Design review of a minibinder against a Nonomuraea tachylectin 2 domain protein

The target was a tachylectin 2 domain-containing protein from Nonomuraea, possibly a single domain of it. The site spanned a stretch of loop and helix around prolines and polar residues, and a neighbouring strand surface bearing aromatic side chains. All structures and binding effects described here were computed, and none was measured.

Target sequence: MFKNRVLGRTGLVLALGMSLSPGTAGASIAAPTGDATAAACPAHGKRFQIGTSTRVYLAGPDGVAYAIPNETVYFQLWNTWDGLTRWPGDTVSSCFGGSHLWSDAYLIRDPSSPKVYIYDARIGRFRWITSPAVFNQYAFASNKIREWPVSWEEISNDNWDN

Starting binder, 92 residues: MSLAEQYEARIRRLKAQEEKYRAAISELMDALASAGVPVPLAPPSPLGSAKVWVDEDEPNAPLEREIIELSAEVLDLRRDVHRLEAELRAAQ

In the starting model, the binder's loop placed Trp53 against the target's Val56, Ile68 to Glu71, and Trp81. The binder's second helix ran past the target's Leu101 and Ser103 toward Tyr106, Arg146 and Trp148, while Arg10 reached in from its first helix. Each variant was made from, and compared with, the best design so far, called the working design. All substitutions were in the binder.

Variant 1. Changing loop tryptophan 53 to leucine and second-helix arginine 78 to serine was predicted to weaken binding. No reliable pose emerged. Trp53 had covered the target's Pro69 region, and Arg78 had lain against its Phe126 and Trp148 while forming a salt bridge with Glu154. Shrinking both probably removed support at separate ends of the site.

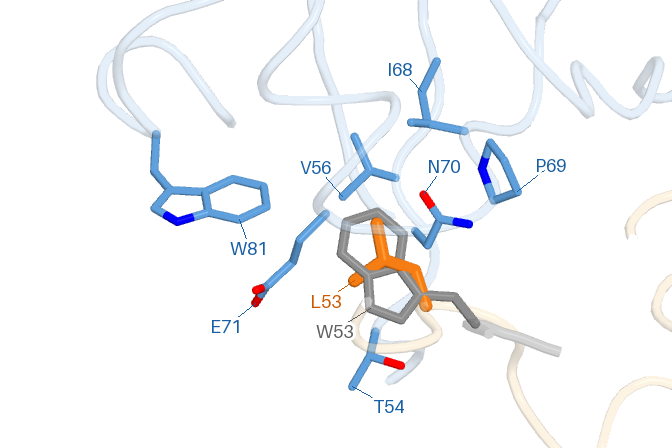
Tryptophan 53 to leucine near the target's Val56, Pro69 and Trp81, with the old side chain gray, the new one orange and target residues blue. Only one of the repeated predictions is pictured each time, with dashes for its possible hydrogen bonds; the text counts only contacts that most of the models share.

Variant 2. With alanine 50 to glycine and tryptophan 53 to phenylalanine, both in the loop, the modelled interface improved, and this became the working design. Phe53 kept most of the tryptophan's packing and its backbone hydrogen bond to the target's Pro69. The binder's Lys51 gained a backbone hydrogen bond with the target's Glu71. A smaller ring and a flexible glycine may have let the loop settle closer, though their contributions could not be separated.

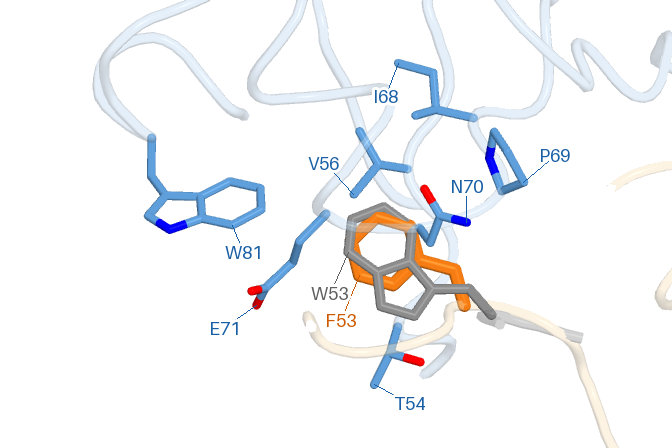
Tryptophan 53 to phenylalanine among the target's Val56, Ile68, Pro69 and Trp81.

Variant 3. Substituting first-helix arginine 10 to isoleucine and loop glycine 50 to serine was expected to reduce affinity sharply. The binder could not be placed with confidence. Isoleucine cannot make the hydrogen bonds that Arg10 had donated to the target's Ser103 and Leu101 backbone, and serine may have restricted the loop beside the target's Thr72.

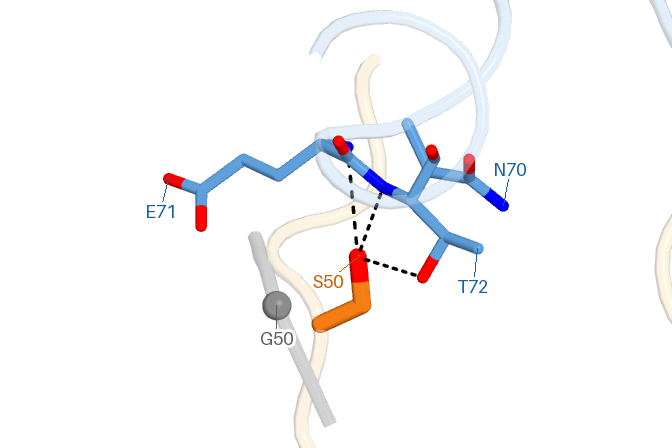
Glycine 50 to serine beside the target's Asn70, Glu71 and Thr72.

Variant 4. Leucine 47 to alanine and valine 54 to isoleucine in the loop, with isoleucine 68 to valine and leucine 75 to phenylalanine in the second helix, were predicted to stabilize the complex. All four were carried forward. Val68 touched the target's Leu101 and Ser103 as well as Pro69. Phe75 met the same target residues as the leucine had, Tyr106, Arg146 and Trp148, but a flat ring plausibly suited their aromatic and guanidinium groups better. The loop substitutions made little or no contact.

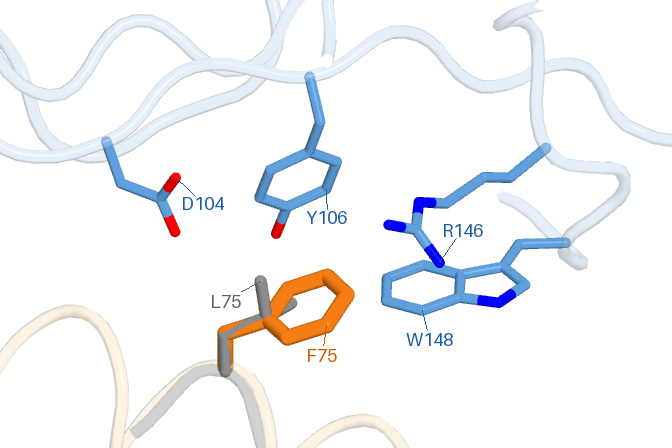
Leucine 75 to phenylalanine by the target's Tyr106, Arg146 and Trp148, with the old binder laid onto the new pose.

Variant 5. The loop substitutions valine 52 to threonine and phenylalanine 53 to valine gave a design predicted to bind more weakly. Val53 only grazed the target's Arg55 and Pro69, losing both the ring's packing and the backbone hydrogen bond. Position 52 stayed peripheral, so the short, branched valine at 53 was the likelier cause.

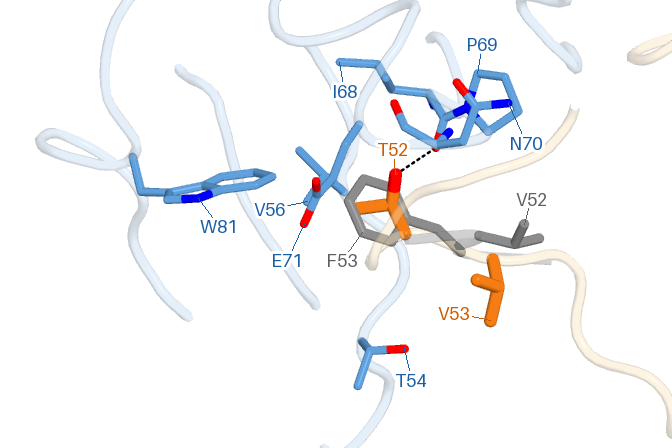
Phenylalanine 53 to valine and valine 52 to threonine near the target's Val56, Pro69 and Asn70.

Variant 6. When loop phenylalanine 53 went to leucine and second-helix phenylalanine 75 to isoleucine, the modelled interface deteriorated severely. No dependable pose was found. The binder had given up its rings against both the target's Pro69 and its Trp148, which suggested that hydrophobicity without the right shape was insufficient.

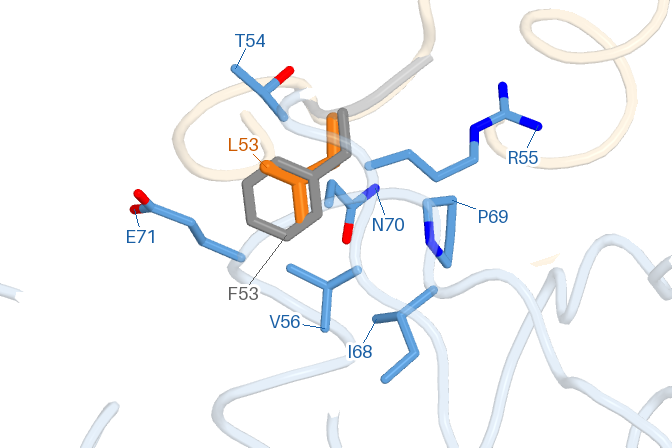
Phenylalanine 53 to leucine near the target's Val56, Ile68 and Pro69.

Variant 7. Serine 49 to alanine, phenylalanine 53 to leucine and glutamate 58 to glutamine in the loop, plus second-helix isoleucine 67 to glutamate, were predicted to weaken binding greatly. Leu53 held the target's Pro69 but no longer reached its Glu71 or Trp81. Glu67 hydrogen-bonded to the target's Ser103, while the binder's Arg10 lost its bonds there and to Leu101, perhaps displaced by the glutamate. New backbone bonding from Ala49 to the target's Thr72 did not compensate.

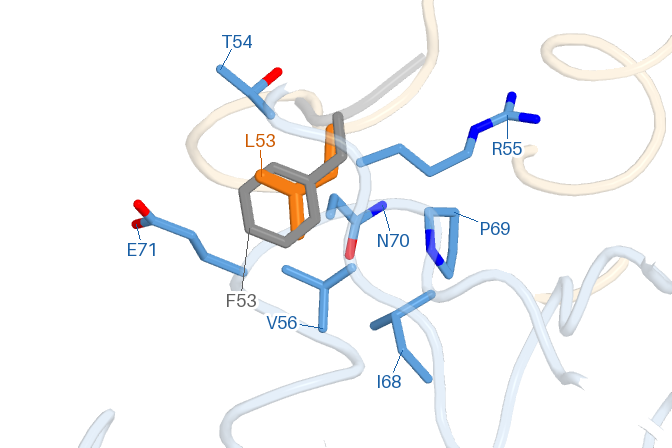
Phenylalanine 53 to leucine alongside the target's Val56, Pro69, Asn70 and Glu71.

Variant 8. Pairing first-helix tyrosine 7 to leucine with loop phenylalanine 53 to leucine was predicted to destabilize the complex strongly. The pose was uncertain. Tyr7 had only brushed the target, so the lost ring at 53 was the more evident explanation, although an effect of position 7 on the binder's fold remained possible.

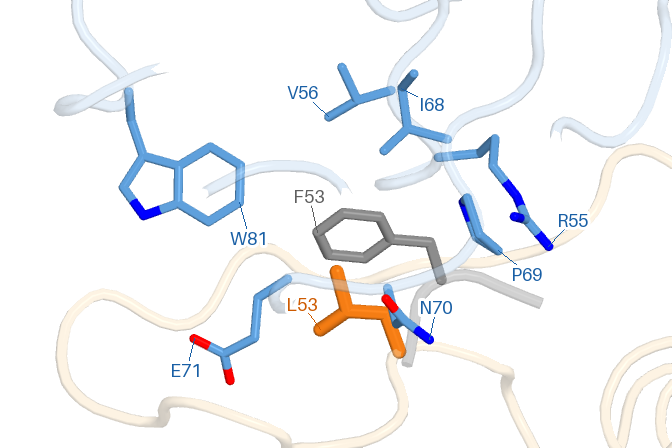
Phenylalanine 53 to leucine by the target's Ile68, Pro69 and Trp81.

Variant 9. First-helix tyrosine 21 to asparagine, with isoleucine 67 to methionine, arginine 78 to phenylalanine and arginine 79 to histidine in the second helix, brought a large drop in expected affinity. The model gave no trustworthy placement. Both arginines had rested on the target's Trp148, and Ile67 on its Leu101. Stiff rings may have fitted poorly where flexible chains had lain, but no single cause could be assigned.

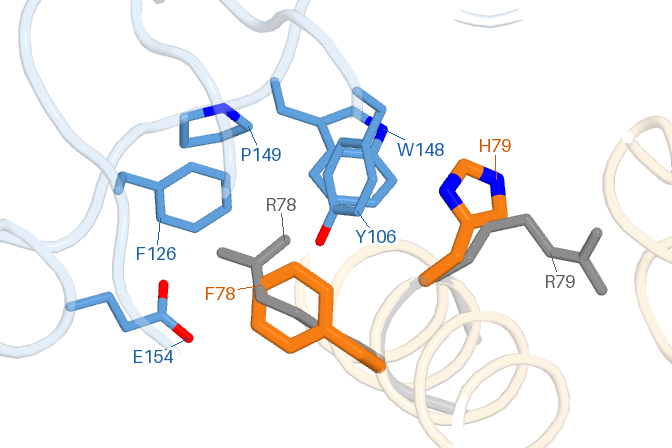
Arginine 78 to phenylalanine and arginine 79 to histidine near the target's Phe126, Trp148 and Glu154, with the variant laid onto the earlier design's pose.

Variant 10. After loop lysine 51 to asparagine and second-helix valine 68 to glutamine, the binder was predicted to bind far more weakly. Asn51 preserved the backbone pairing with the target's Glu71, though it lacked lysine's complementary charge. Gln68 gained a hydrogen bond to the target's Asn70 but left Leu101 and Ser103. Trading compact nonpolar packing for a polar contact was probably costly.

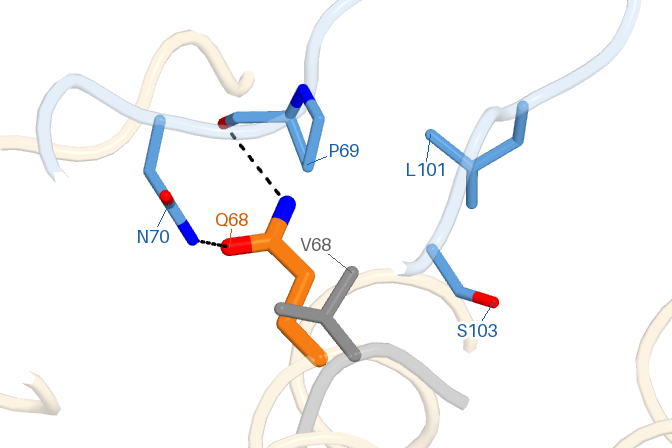
Valine 68 to glutamine amid the target's Pro69, Asn70, Leu101 and Ser103.

Variant 11. Proline 46 to aspartate and valine 52 to serine, both in the loop, were expected to enhance affinity greatly, and both entered the working design. Each new residue only skimmed the target, but the binder's Gly50 backbone gained a hydrogen bond to the target's Thr72. Direct contacts did not explain so large a gain. Removing a rigid proline and a branched valine may have let the loop adopt a better-fitting shape.

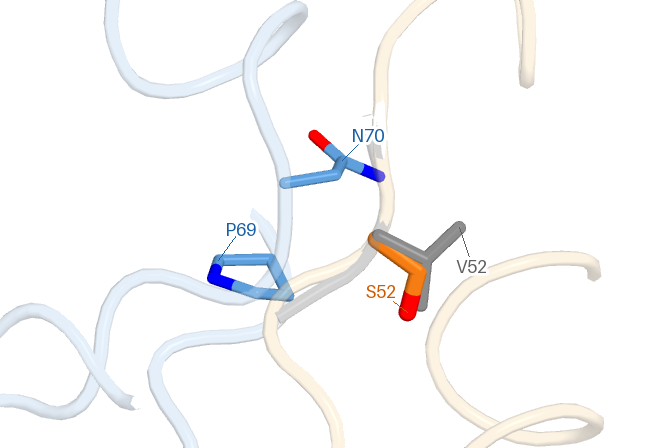
Valine 52 to serine next to the target's Pro69 and Asn70.

Variant 12. First-helix serine 26 to arginine and loop serine 49 to lysine left predicted binding about the same, and neither was kept. Arg26 made no lasting contact. The backbone of Lys49 hydrogen-bonded to the target's Thr72 while that of Gly50 let go, apparently an even exchange.

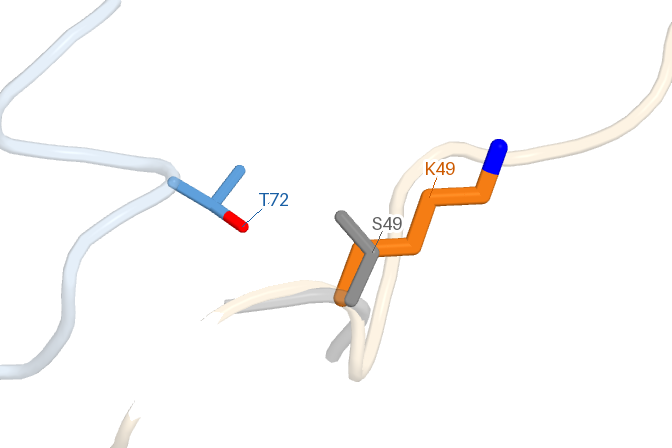
Serine 49 to lysine beside the target's Thr72.

Variant 13. With first-helix arginine 10 to isoleucine, and alanine 47 to valine, serine 49 to lysine and phenylalanine 53 to tryptophan in the loop, the modelled interface deteriorated. Trp53 spread further, reaching the target's Thr54, Arg55 and Tyr74, and the first helix found new contacts. However, Ile10 lost the hydrogen bonds to the target's Leu101 and Ser103, and the binder's Lys51 lost one to the target's Glu71. Those polar losses may have outweighed the broader packing.

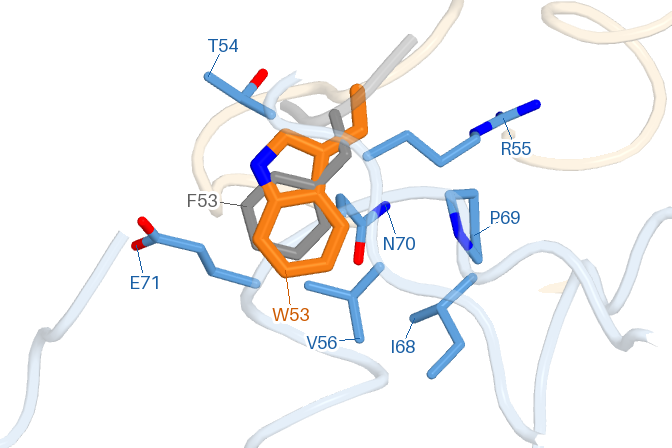
Phenylalanine 53 to tryptophan near the target's Thr54, Arg55, Val56 and Pro69.

Variant 14. Loop glycine 50 to leucine, together with valine 68 to isoleucine, serine 71 to arginine and arginine 78 to tyrosine in the second helix, was predicted to destabilize the complex severely. No convincing pose resulted. Gly50 had sat close to the target's Thr72, and the binder's Ser71 close to the target's Ser103, so crowding at either position was a plausible cause.

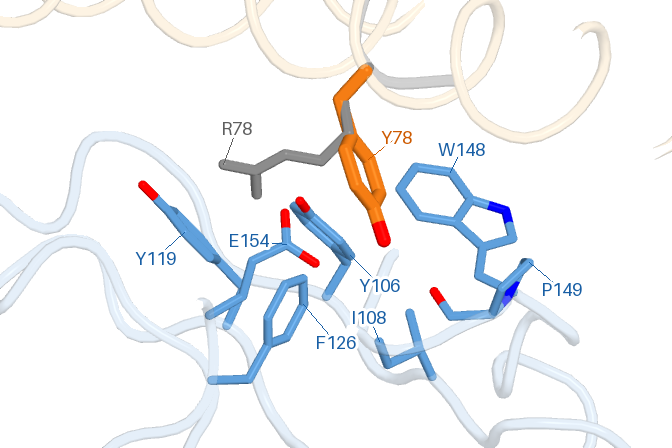
Arginine 78 to tyrosine near the target's Tyr106, Phe126 and Trp148, with the variant laid onto the earlier design's pose.

Variant 15. Aspartate 46 to threonine and glycine 50 to lysine in the loop, with phenylalanine 75 to tryptophan and arginine 78 to glutamine in the second helix, were expected to reduce affinity greatly. The loop lost backbone hydrogen bonds to the target's Thr72 and Glu71. Trp75 found no new partners, and Gln78 left the target's Tyr106 and Trp148 for Glu154. Both ends of the interface seemed to have loosened.

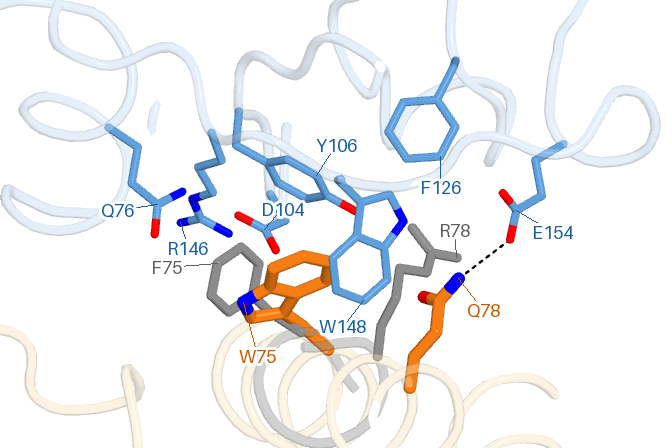
Phenylalanine 75 to tryptophan and arginine 78 to glutamine by the target's Tyr106, Arg146, Trp148 and Glu154.

Variant 16. Loop glutamate 58 to asparagine, combined with valine 68 to phenylalanine, phenylalanine 75 to leucine and arginine 79 to isoleucine in the second helix, made predicted binding much weaker. The binder's placement was unresolved. Phe68 may have been too bulky between the target's Pro69 and Ser103, while Leu75 and Ile79 offered its Trp148 less flat surface. Asn58 also lacked the charge to pair with the target's Arg55.

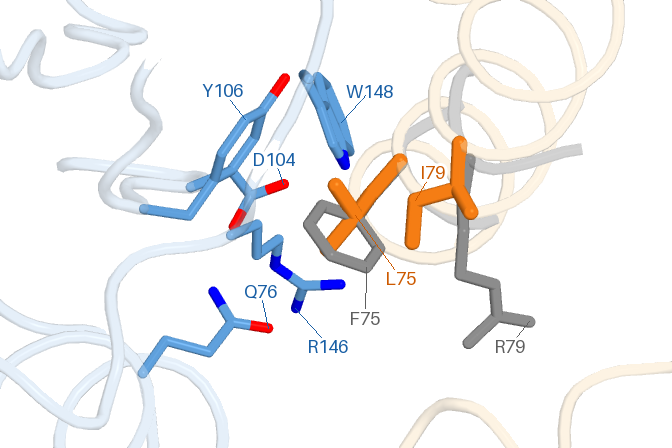
Phenylalanine 75 to leucine and arginine 79 to isoleucine near the target's Tyr106, Arg146 and Trp148.

Variant 17. First-helix glutamine 6 to glutamate and loop serine 49 to lysine had no clear effect on expected affinity and were not adopted. Position 6 stayed clear of the target. The Lys49 backbone again bonded to the target's Thr72, perhaps offsetting a hydrogen bond lost between the binder's Lys51 and the target's Glu71.

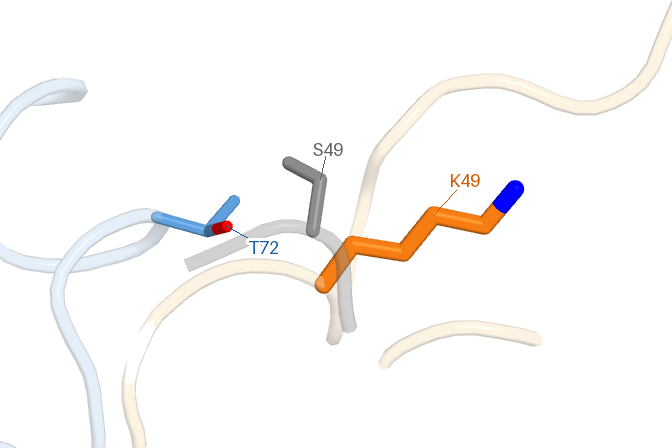
Serine 49 to lysine at the target's Thr72.

Variant 18. With first-helix tyrosine 21 to tryptophan, loop glutamate 58 to glutamine, and second-helix serine 71 to alanine and arginine 78 to threonine, the modelled interface held roughly level. The working design was retained. The salt bridge to the target's Arg55 and side-chain hydrogen bonds to its Ser103 and Tyr106 disappeared, yet Ala71 still touched Ser103 and Thr78 still touched Trp148. Those polar links therefore appeared dispensable while the packing survived.

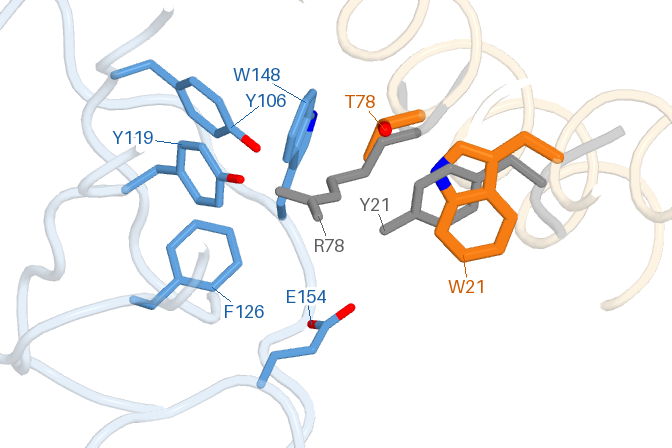
Arginine 78 to threonine and tyrosine 21 to tryptophan near the target's Tyr106, Phe126, Trp148 and Glu154.

The best design was variant 11, which carried the substitutions of variants 2, 4 and 11. It had a confidently modelled interface and was predicted to bind far more tightly than the start.

Final binder: MSLAEQYEARIRRLKAQEEKYRAAISELMDALASAGVPVPLAPPSDAGSGKSFIDEDEPNAPLEREIVELSAEVFDLRRDVHRLEAELRAAQ

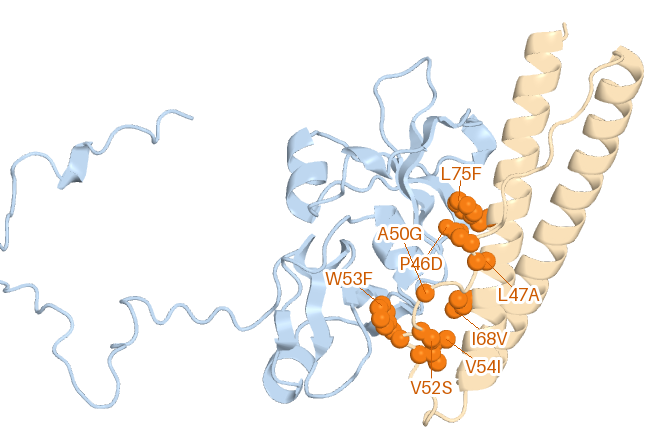
The whole final complex, with the target pale blue, the binder pale orange and side chains that differ from the start as orange spheres.

The predictions favored an aromatic ring at each end of the site, although no substitution was tested alone. Binder Phe53 covered the target's Val56, Pro69 and Trp81, and every variant with leucine or valine there fared worse. Binder Phe75 lay against the target's Tyr106, Arg146 and Trp148, supported on Trp148 by binder positions 78, 79 and 82. Between the rings, the models favored nonpolar Ile67, compact Val68 and a small residue at binder position 71, facing the target's Pro69, Leu101 and Ser103, with binder Arg10 hydrogen-bonding to the last two.

The preferred loop had Asp46, Gly50 and Ser52, with its backbone bonded to the target's Pro69, Glu71 and Thr72. Lysine at 49, glutamine at 58 and threonine at 78 appeared tolerable. The predictions argued against enlarging Gly50, removing Arg10, putting polar or bulky residues at binder position 68, and placing an aromatic ring at 78.